Interviewer: What is the target?

Designer: An HPr-rel-A system PqqD family protein from Thiodictyon, possibly just one domain of it. The binder is a nanobody. Every structure and outcome here is computed, and none is measured.

Interviewer: Here are the sequences, numbered sequentially rather than by an antibody scheme.

Target: MLSSASNRPPLYEVCPADKLVWAHWEADSSLYHRGTGETHLLSPLPTEIVRTLERGPLTLTELAAVLAGVCETPDSADWQDKLGRILGDLMALEIVDRRDDED

Starting binder: QVQLVESGGGSVQAGGSLRLSCAASGRTISNYAMAWFRQAPGKERENVAVINSSGSITYYAESVKGRFTISRDNAKNTVYLQMNSLKPEDTAVYYCAAAKDYVSALRGEGGVDYWGQGTQVTVSS

The predicted pose of the binder on its target:
Amino acid sequence: MLSSASNRPPLYEVCPADKLVWAHWEADSSLYHRGTGETHLLSPLPTEIVRTLERGPLTLTELAAVLAGVCETPDSADWQDKLGRILGDLMALEIVDRRDDED
Amino acid sequence: QVQLVESGGGSVQAGGSLRLSCAASGRTISNYAMAWFRQAPGKERENVAVINSSGSITYYAESVKGRFTISRDNAKNTVYLQMNSLKPEDTAVYYCAAAKDYVSALRGEGGVDYWGQGTQVTVSS
Repeated sequence: MLSSASNRPPLYEVCPADKLVWAHWEADSSLYHRGTGETHLLSPLPTEIVRTLERGPLTLTELAAVLAGVCETPDSADWQDKLGRILGDLMALEIVDRRDDED
Repeated sequence: QVQLVESGGGSVQAGGSLRLSCAASGRTISNYAMAWFRQAPGKERENVAVINSSGSITYYAESVKGRFTISRDNAKNTVYLQMNSLKPEDTAVYYCAAAKDYVSALRGEGGVDYWGQGTQVTVSS
């Protein structure tokens, strides 16, 4: 389904960079959010999601295509569903925002 | 309906280790965020660790960071808490919790859909 100019697919973006503090360990990353005061441990996939979005906003479809290449996995419906669920968690943690360009 | 049953609790000397298990029945927990909470006598129930449905995002209370590890095995419908370097302050009843999303599990209480019955952990000095 194609969106019109008024119904473009939502863009996902990282919250302002000054809100996040990264710490790197061998396997996982630690991410502290200054606004919530919470620290969360991210495995490589959610880490790569946030790092990719730091380079610029993407739609779910664009993000899924980029990460499918990086992770060497098919860009399937299951892959996009998996990413969507992780994005939902990251949005609830205020690490990622969804922008519906309808303003 | 989901039922959660904790096991693996018991008594151990300080510096020891225990592994708690939480077996779920009734339906799969693969789409639930899971958490461990604990309650010491005279204290409020507090969050210990949380894991999202895929296992890709976790949270630990400051008092347990580096010592406890939450994990899940969705194929066995089970969540675990590996507790190392135990201290007397870790003595409590430990509860398994399931919630529809990570933030609900993180906040606890009304955000939790299912609670286990709890298992006692006692750490002696």

Where is the site?

Designer: It spans the target's strand from E38 to L42, the adjoining S43, and helical residues including P46, D89, L90, A92 and L93. The binder's CDR2 lies along the strand, while CDR3 reaches E38, H40 and the helix around L93.

Interviewer: The binder's I57, in CDR2, rests against the target's P46 and L90. Is the predicted effect of I57->M on affinity positive, negative or null?

Designer: Strongly negative. This candidate has no reliable docked position. A long, flexible methionine probably fills that hydrophobic spot less well than compact, branched isoleucine.

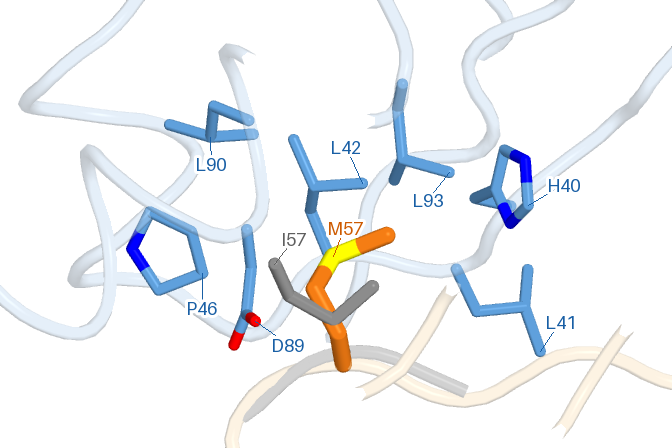
I57->M laid onto the earlier pose near P46 and L90, with the old side chain gray, the new one orange and target residues blue. Here and below, any dashes link polar atoms that lie close in one sampled model; the discussion ignores those that don't recur across predictions.

Interviewer: At that same contact with P46 and L90, is I57->Y predicted to be harmful or helpful?

Designer: Very harmful, apparently. The complex is uncertain here too, perhaps because the ring is too bulky for the space.

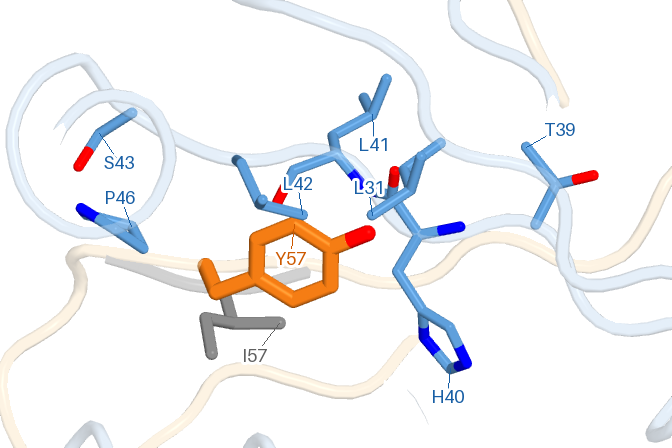
I57->Y laid onto the earlier pose near the target's L41, L42 and P46.

Interviewer: T58 in CDR2 makes a backbone-to-backbone hydrogen bond with the target's L41. What is the expected effect of T58->D?

Designer: It is expected to diminish binding sharply, and no dependable pose emerges. Threonine suits an extended backbone much better than aspartate does, so the strand pairing may suffer.

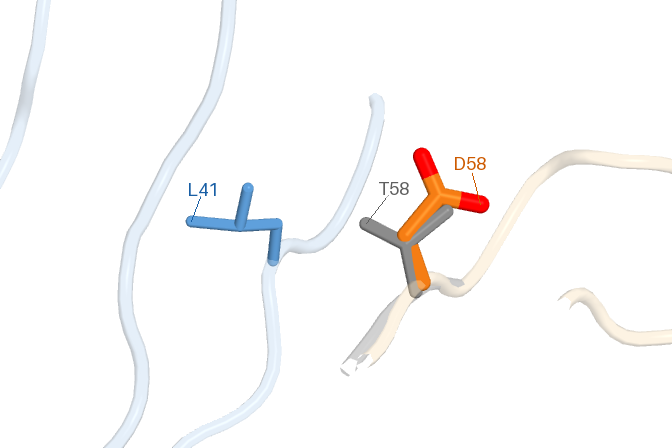
T58->D beside the target's L41.

Interviewer: L106 in CDR3 only grazes the target's E38, H40 and L93. Is the L106->I version a better predicted binder than the running best?

Designer: No, a far poorer one. Isoleucine still brushes E38 and H40, though no longer L93. So small a change in contacts doesn't explain so large a drop.

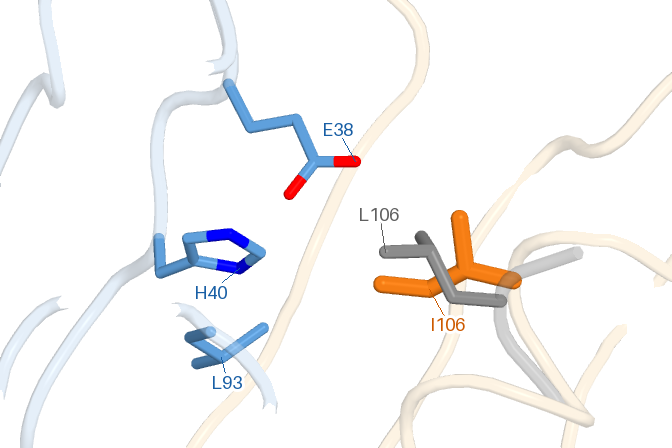
L106->I with the target's E38, H40 and L93.

Interviewer: Starting from that same lightly touching leucine, is predicted binding better after L106->R, or not?

Designer: It's worse. R106 forms a salt bridge with the target's E38, but the binder's R107 loses its own. The mutation seems to trade one bridge for another while giving up the leucine.

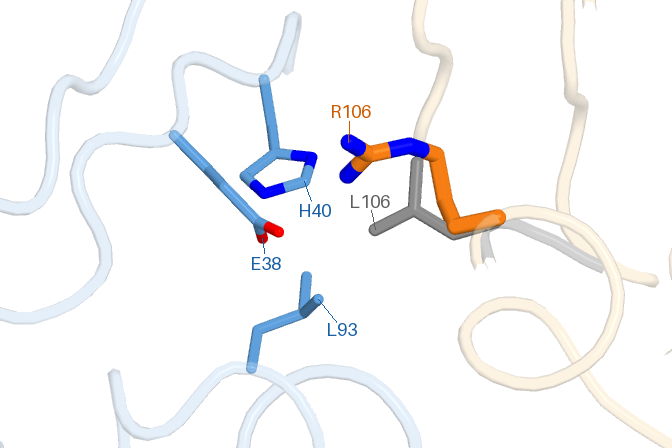
L106->R with the target's E38, H40 and L93.

Interviewer: Take R107 itself, the CDR3 partner of E38. Is the R107->W variant a predicted improvement over the running best?

Designer: No, a big step backward, with no trustworthy pose. Tryptophan adds bulk and presumably leaves E38 without a positive partner.

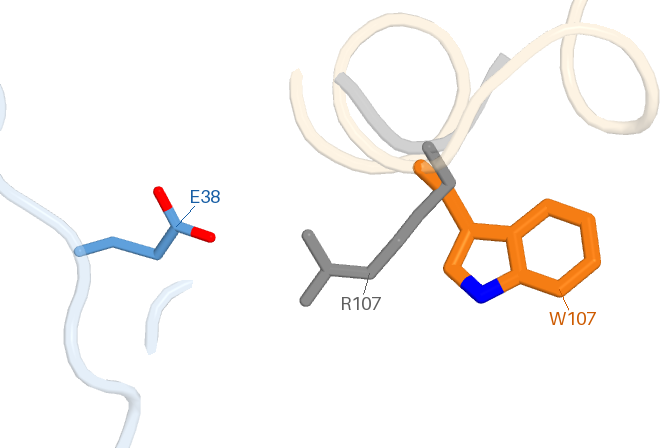
R107->W near the target's E38.

Interviewer: For that same salt-bridging arginine, is the computed effect of R107->D positive, negative or null?

Designer: Negative. Aspartate makes no lasting contact, and the binder's Y59 comes off the target's H40. The likely cost is losing the bridge and putting like charges near each other.

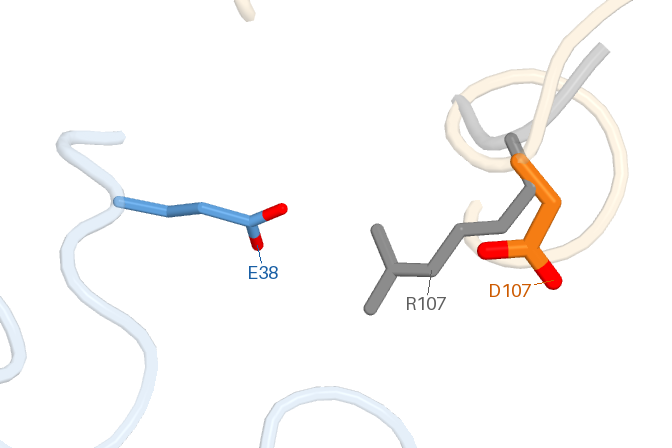
R107->D near the target's E38.

Interviewer: Y59 in CDR2 leans on the target's H40. Is Y59->T harmful or helpful in the prediction?

Designer: Helpful, apparently, and it becomes the running best. Threonine still lies against H40 and adds a hydrogen bond to it. The binder's Y102 gives up its hydrogen bond and packing with H40, and V103 leaves the target's L93. A short polar partner may suit the histidine well enough to outweigh those losses.

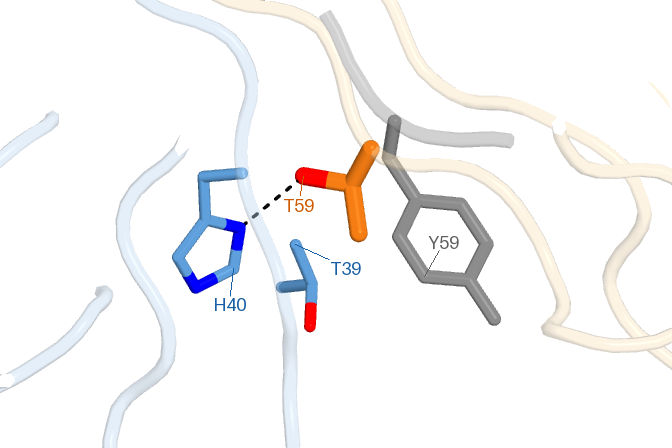
Y59->T with the target's T39 and H40.

Interviewer: Y102 in CDR3 now sits against the target's L93. What is Y102->A expected to do?

Designer: Diminish binding greatly. The binder has no convincing placement, probably because a methyl group cannot cover the leucine as a ring does.

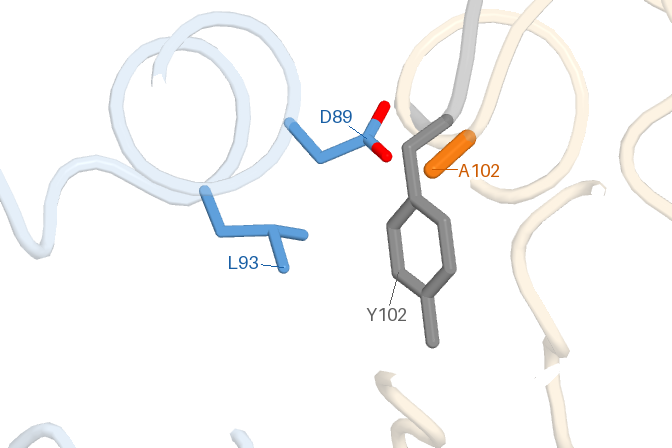
Y102->A with the target's D89 and L93.

Interviewer: Its neighbour V103 touches the target's A92. Is the V103->R version modelled as a better binder than the running best?

Designer: Yes, it's the better binder, and it carries forward with T59. R103 forms a salt bridge with the target's E38 and a hydrogen bond to the backbone of A92. The binder's R107 loses its bridge, but the likely advantage is that one arginine now engages both strand and helix.

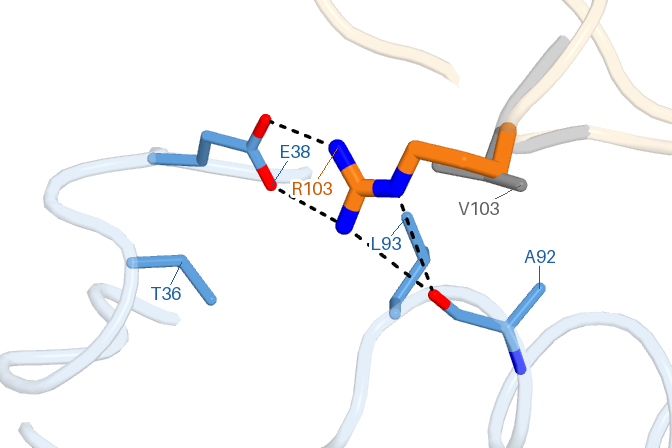
V103->R with the target's E38, A92 and L93.

Interviewer: The binder's T59 both touches and hydrogen-bonds to H40. Is predicted binding better after T59->I, or not?

Designer: It's much worse, and the docking becomes uncertain. Isoleucine keeps the branching but is larger and lacks the hydroxyl, which suggests that the small polar side chain matters.

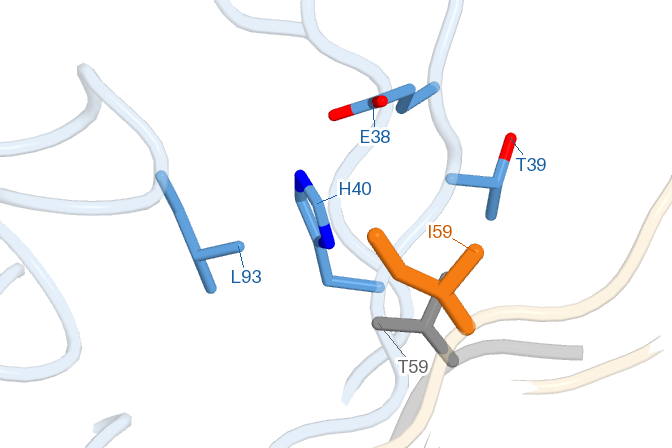
T59->I near the target's E38, T39 and H40.

Interviewer: The binder's R103 links E38 and the A92 backbone. Is the R103->I variant a predicted improvement?

Designer: No, a long step backward. Isoleucine only skims A92. Losing both polar links is the probable cause.

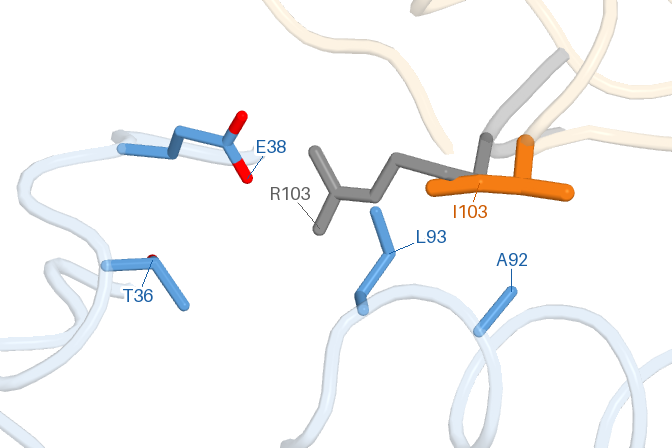
R103->I with the target's E38, A92 and L93.

Interviewer: Back to the binder's Y102, against L93. Is the predicted effect of Y102->R positive, negative or null?

Designer: Strongly negative, with no settled pose. Although the target has acidic residues nearby, this result and the alanine one suggest that the position needs a broad hydrophobic face.

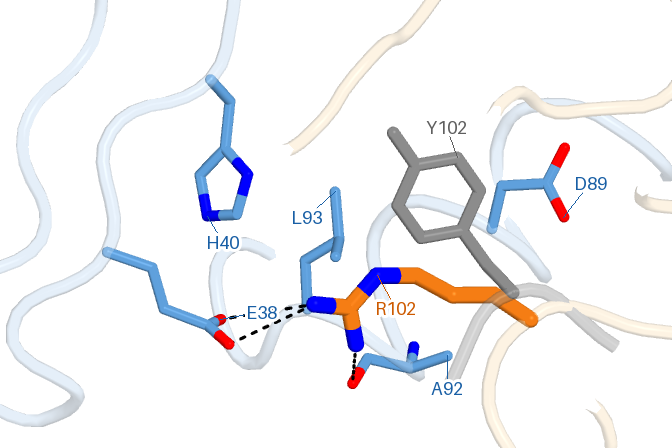
Y102->R near the target's E38, D89 and L93.

Interviewer: N52 in CDR2 contacts the target's D89 and hydrogen-bonds to it. Is N52->L predicted to be harmful or helpful?

Designer: Harmful, apparently. Leucine lies against D89 and L93 without that bond. The binder's S53 now hydrogen-bonds to D89, its S30 and S54 reach the target's R85, and its T59 stops packing against H40. The added contacts don't seem to compensate for a nonpolar group beside a carboxylate.

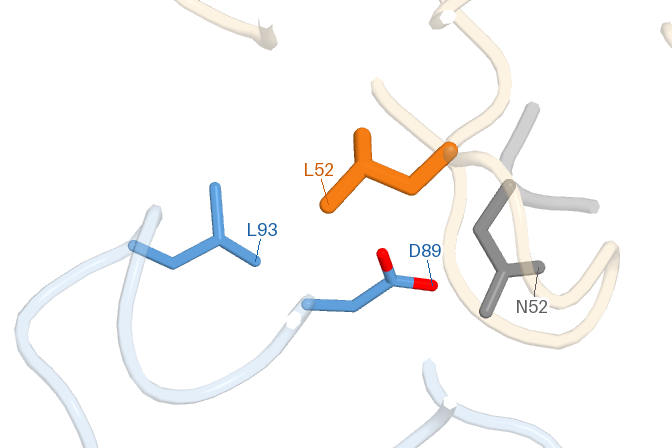
N52->L with the target's D89 and L93.

Interviewer: S56 in CDR2 hydrogen-bonds through its backbone to the target's S43 and touches P46. What is the expected effect of S56->Y?

Designer: It is expected to weaken binding greatly. Tyrosine keeps those interactions and also reaches the target's L45 and I86, so the contacts don't account for the loss.

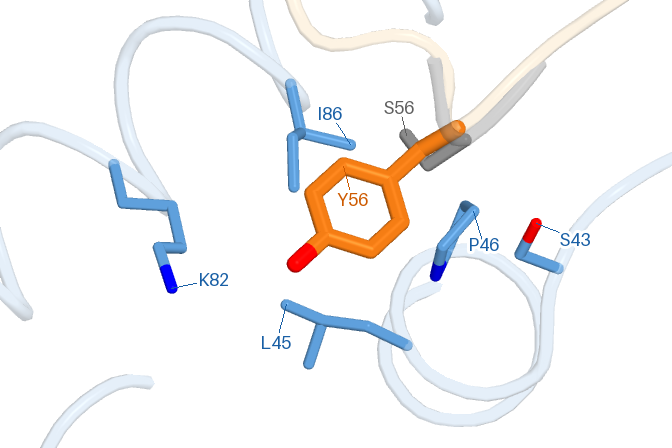
S56->Y with the target's S43, L45, P46 and I86.

Interviewer: Consider the binder's R103 again, with its links to E38 and A92. Is the R103->Y version a better predicted binder than the running best?

Designer: No, a much poorer one, lacking a credible pose. Tyrosine can donate a hydrogen bond but has no positive charge, so it probably cannot replace arginine at E38.

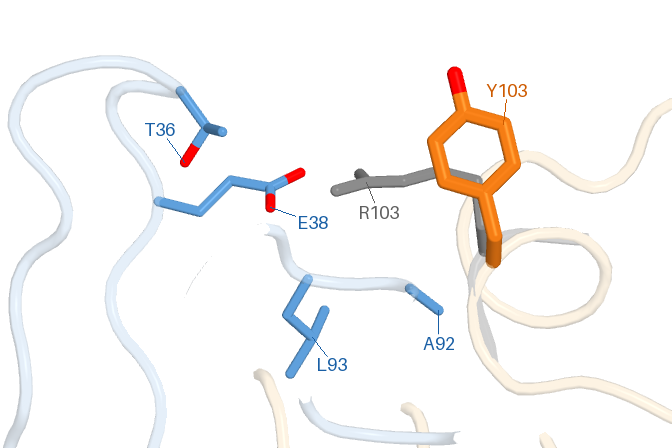
R103->Y with the target's E38, A92 and L93.

Interviewer: A33 in CDR1 has no consistent contact with the target. Is predicted binding better after A33->N, or not?

Designer: Better, yes, and it joins T59 and R103 in the running best. Asparagine only just reaches the target's D89, while the binder's Y102 gains packing against that residue. The benefit may be indirect, through positioning the tyrosine.

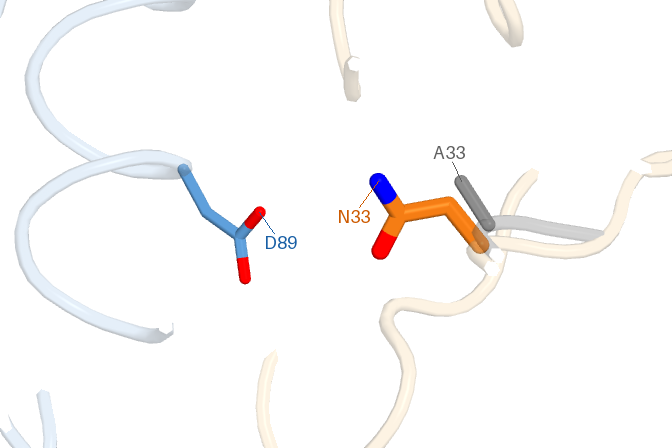
A33->N near the target's D89.

Interviewer: The binder's I57 still rests on P46 and L90. Is the I57->V variant a predicted improvement?

Designer: No, a step backward. Valine touches the target's L42 and P46 but not L90, and the binder's S56 loses a hydrogen bond to S43. Valine seems too short, while methionine and tyrosine seem to have the wrong shape.

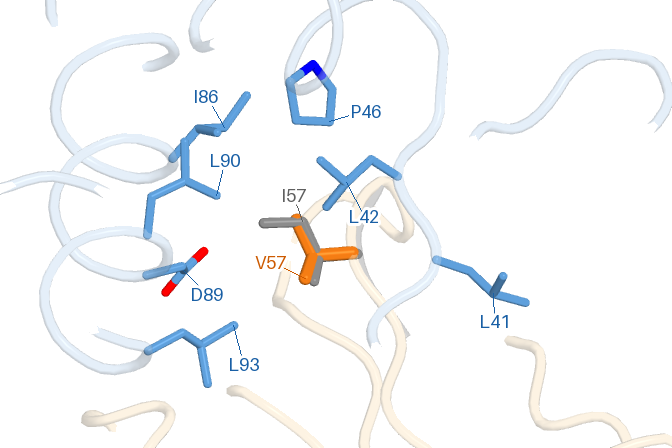
I57->V with the target's L42, P46 and L90.

Interviewer: Which design is best overall?

Designer: The one with A33->N + Y59->T + V103->R. Its predicted binding is far better than that of the starting design, and its interface is modelled with confidence.

Final binder: QVQLVESGGGSVQAGGSLRLSCAASGRTISNYNMAWFRQAPGKERENVAVINSSGSITTYAESVKGRFTISRDNAKNTVYLQMNSLKPEDTAVYYCAAAKDYRSALRGEGGVDYWGQGTQVTVSS

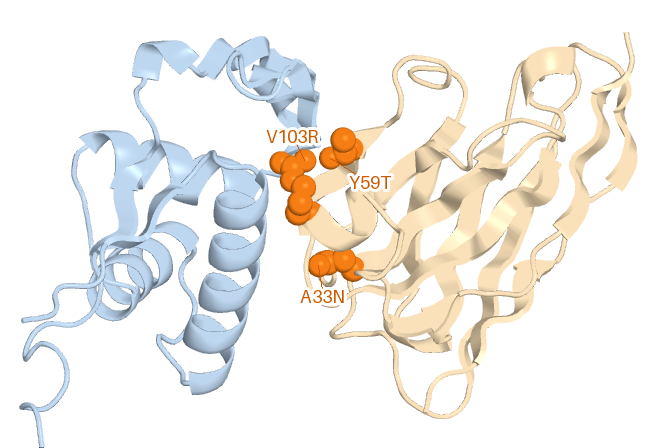
The whole final complex, with the target pale blue, the binder pale orange and the side chains that differ from the start as orange spheres.

Interviewer: So what does this target want from a binder?

Designer: The predictions favor a CDR2 that pairs backbone to backbone with the target, S56 with S43 and T58 with L41, while framework Y60 also rests on L41. They favor isoleucine at binder position 57 against P46 and L90, a small hydroxyl side chain at 59 for H40, and a hydrogen-bond donor at 52 for D89, with asparagine nearby at 33. In CDR3, they favor tyrosine at 102 over D89 and L93, and arginine at 103 joining E38 to the A92 backbone.

They disfavor a bulky ring at 56, aspartate at 58, reshaping the side chain at 57, nonpolar replacements at 52 or 59, losing the ring at 102, and removing the positive partner of E38. L106 is best kept too, despite its light contact. Extra contacts alone do not reliably improve predicted binding.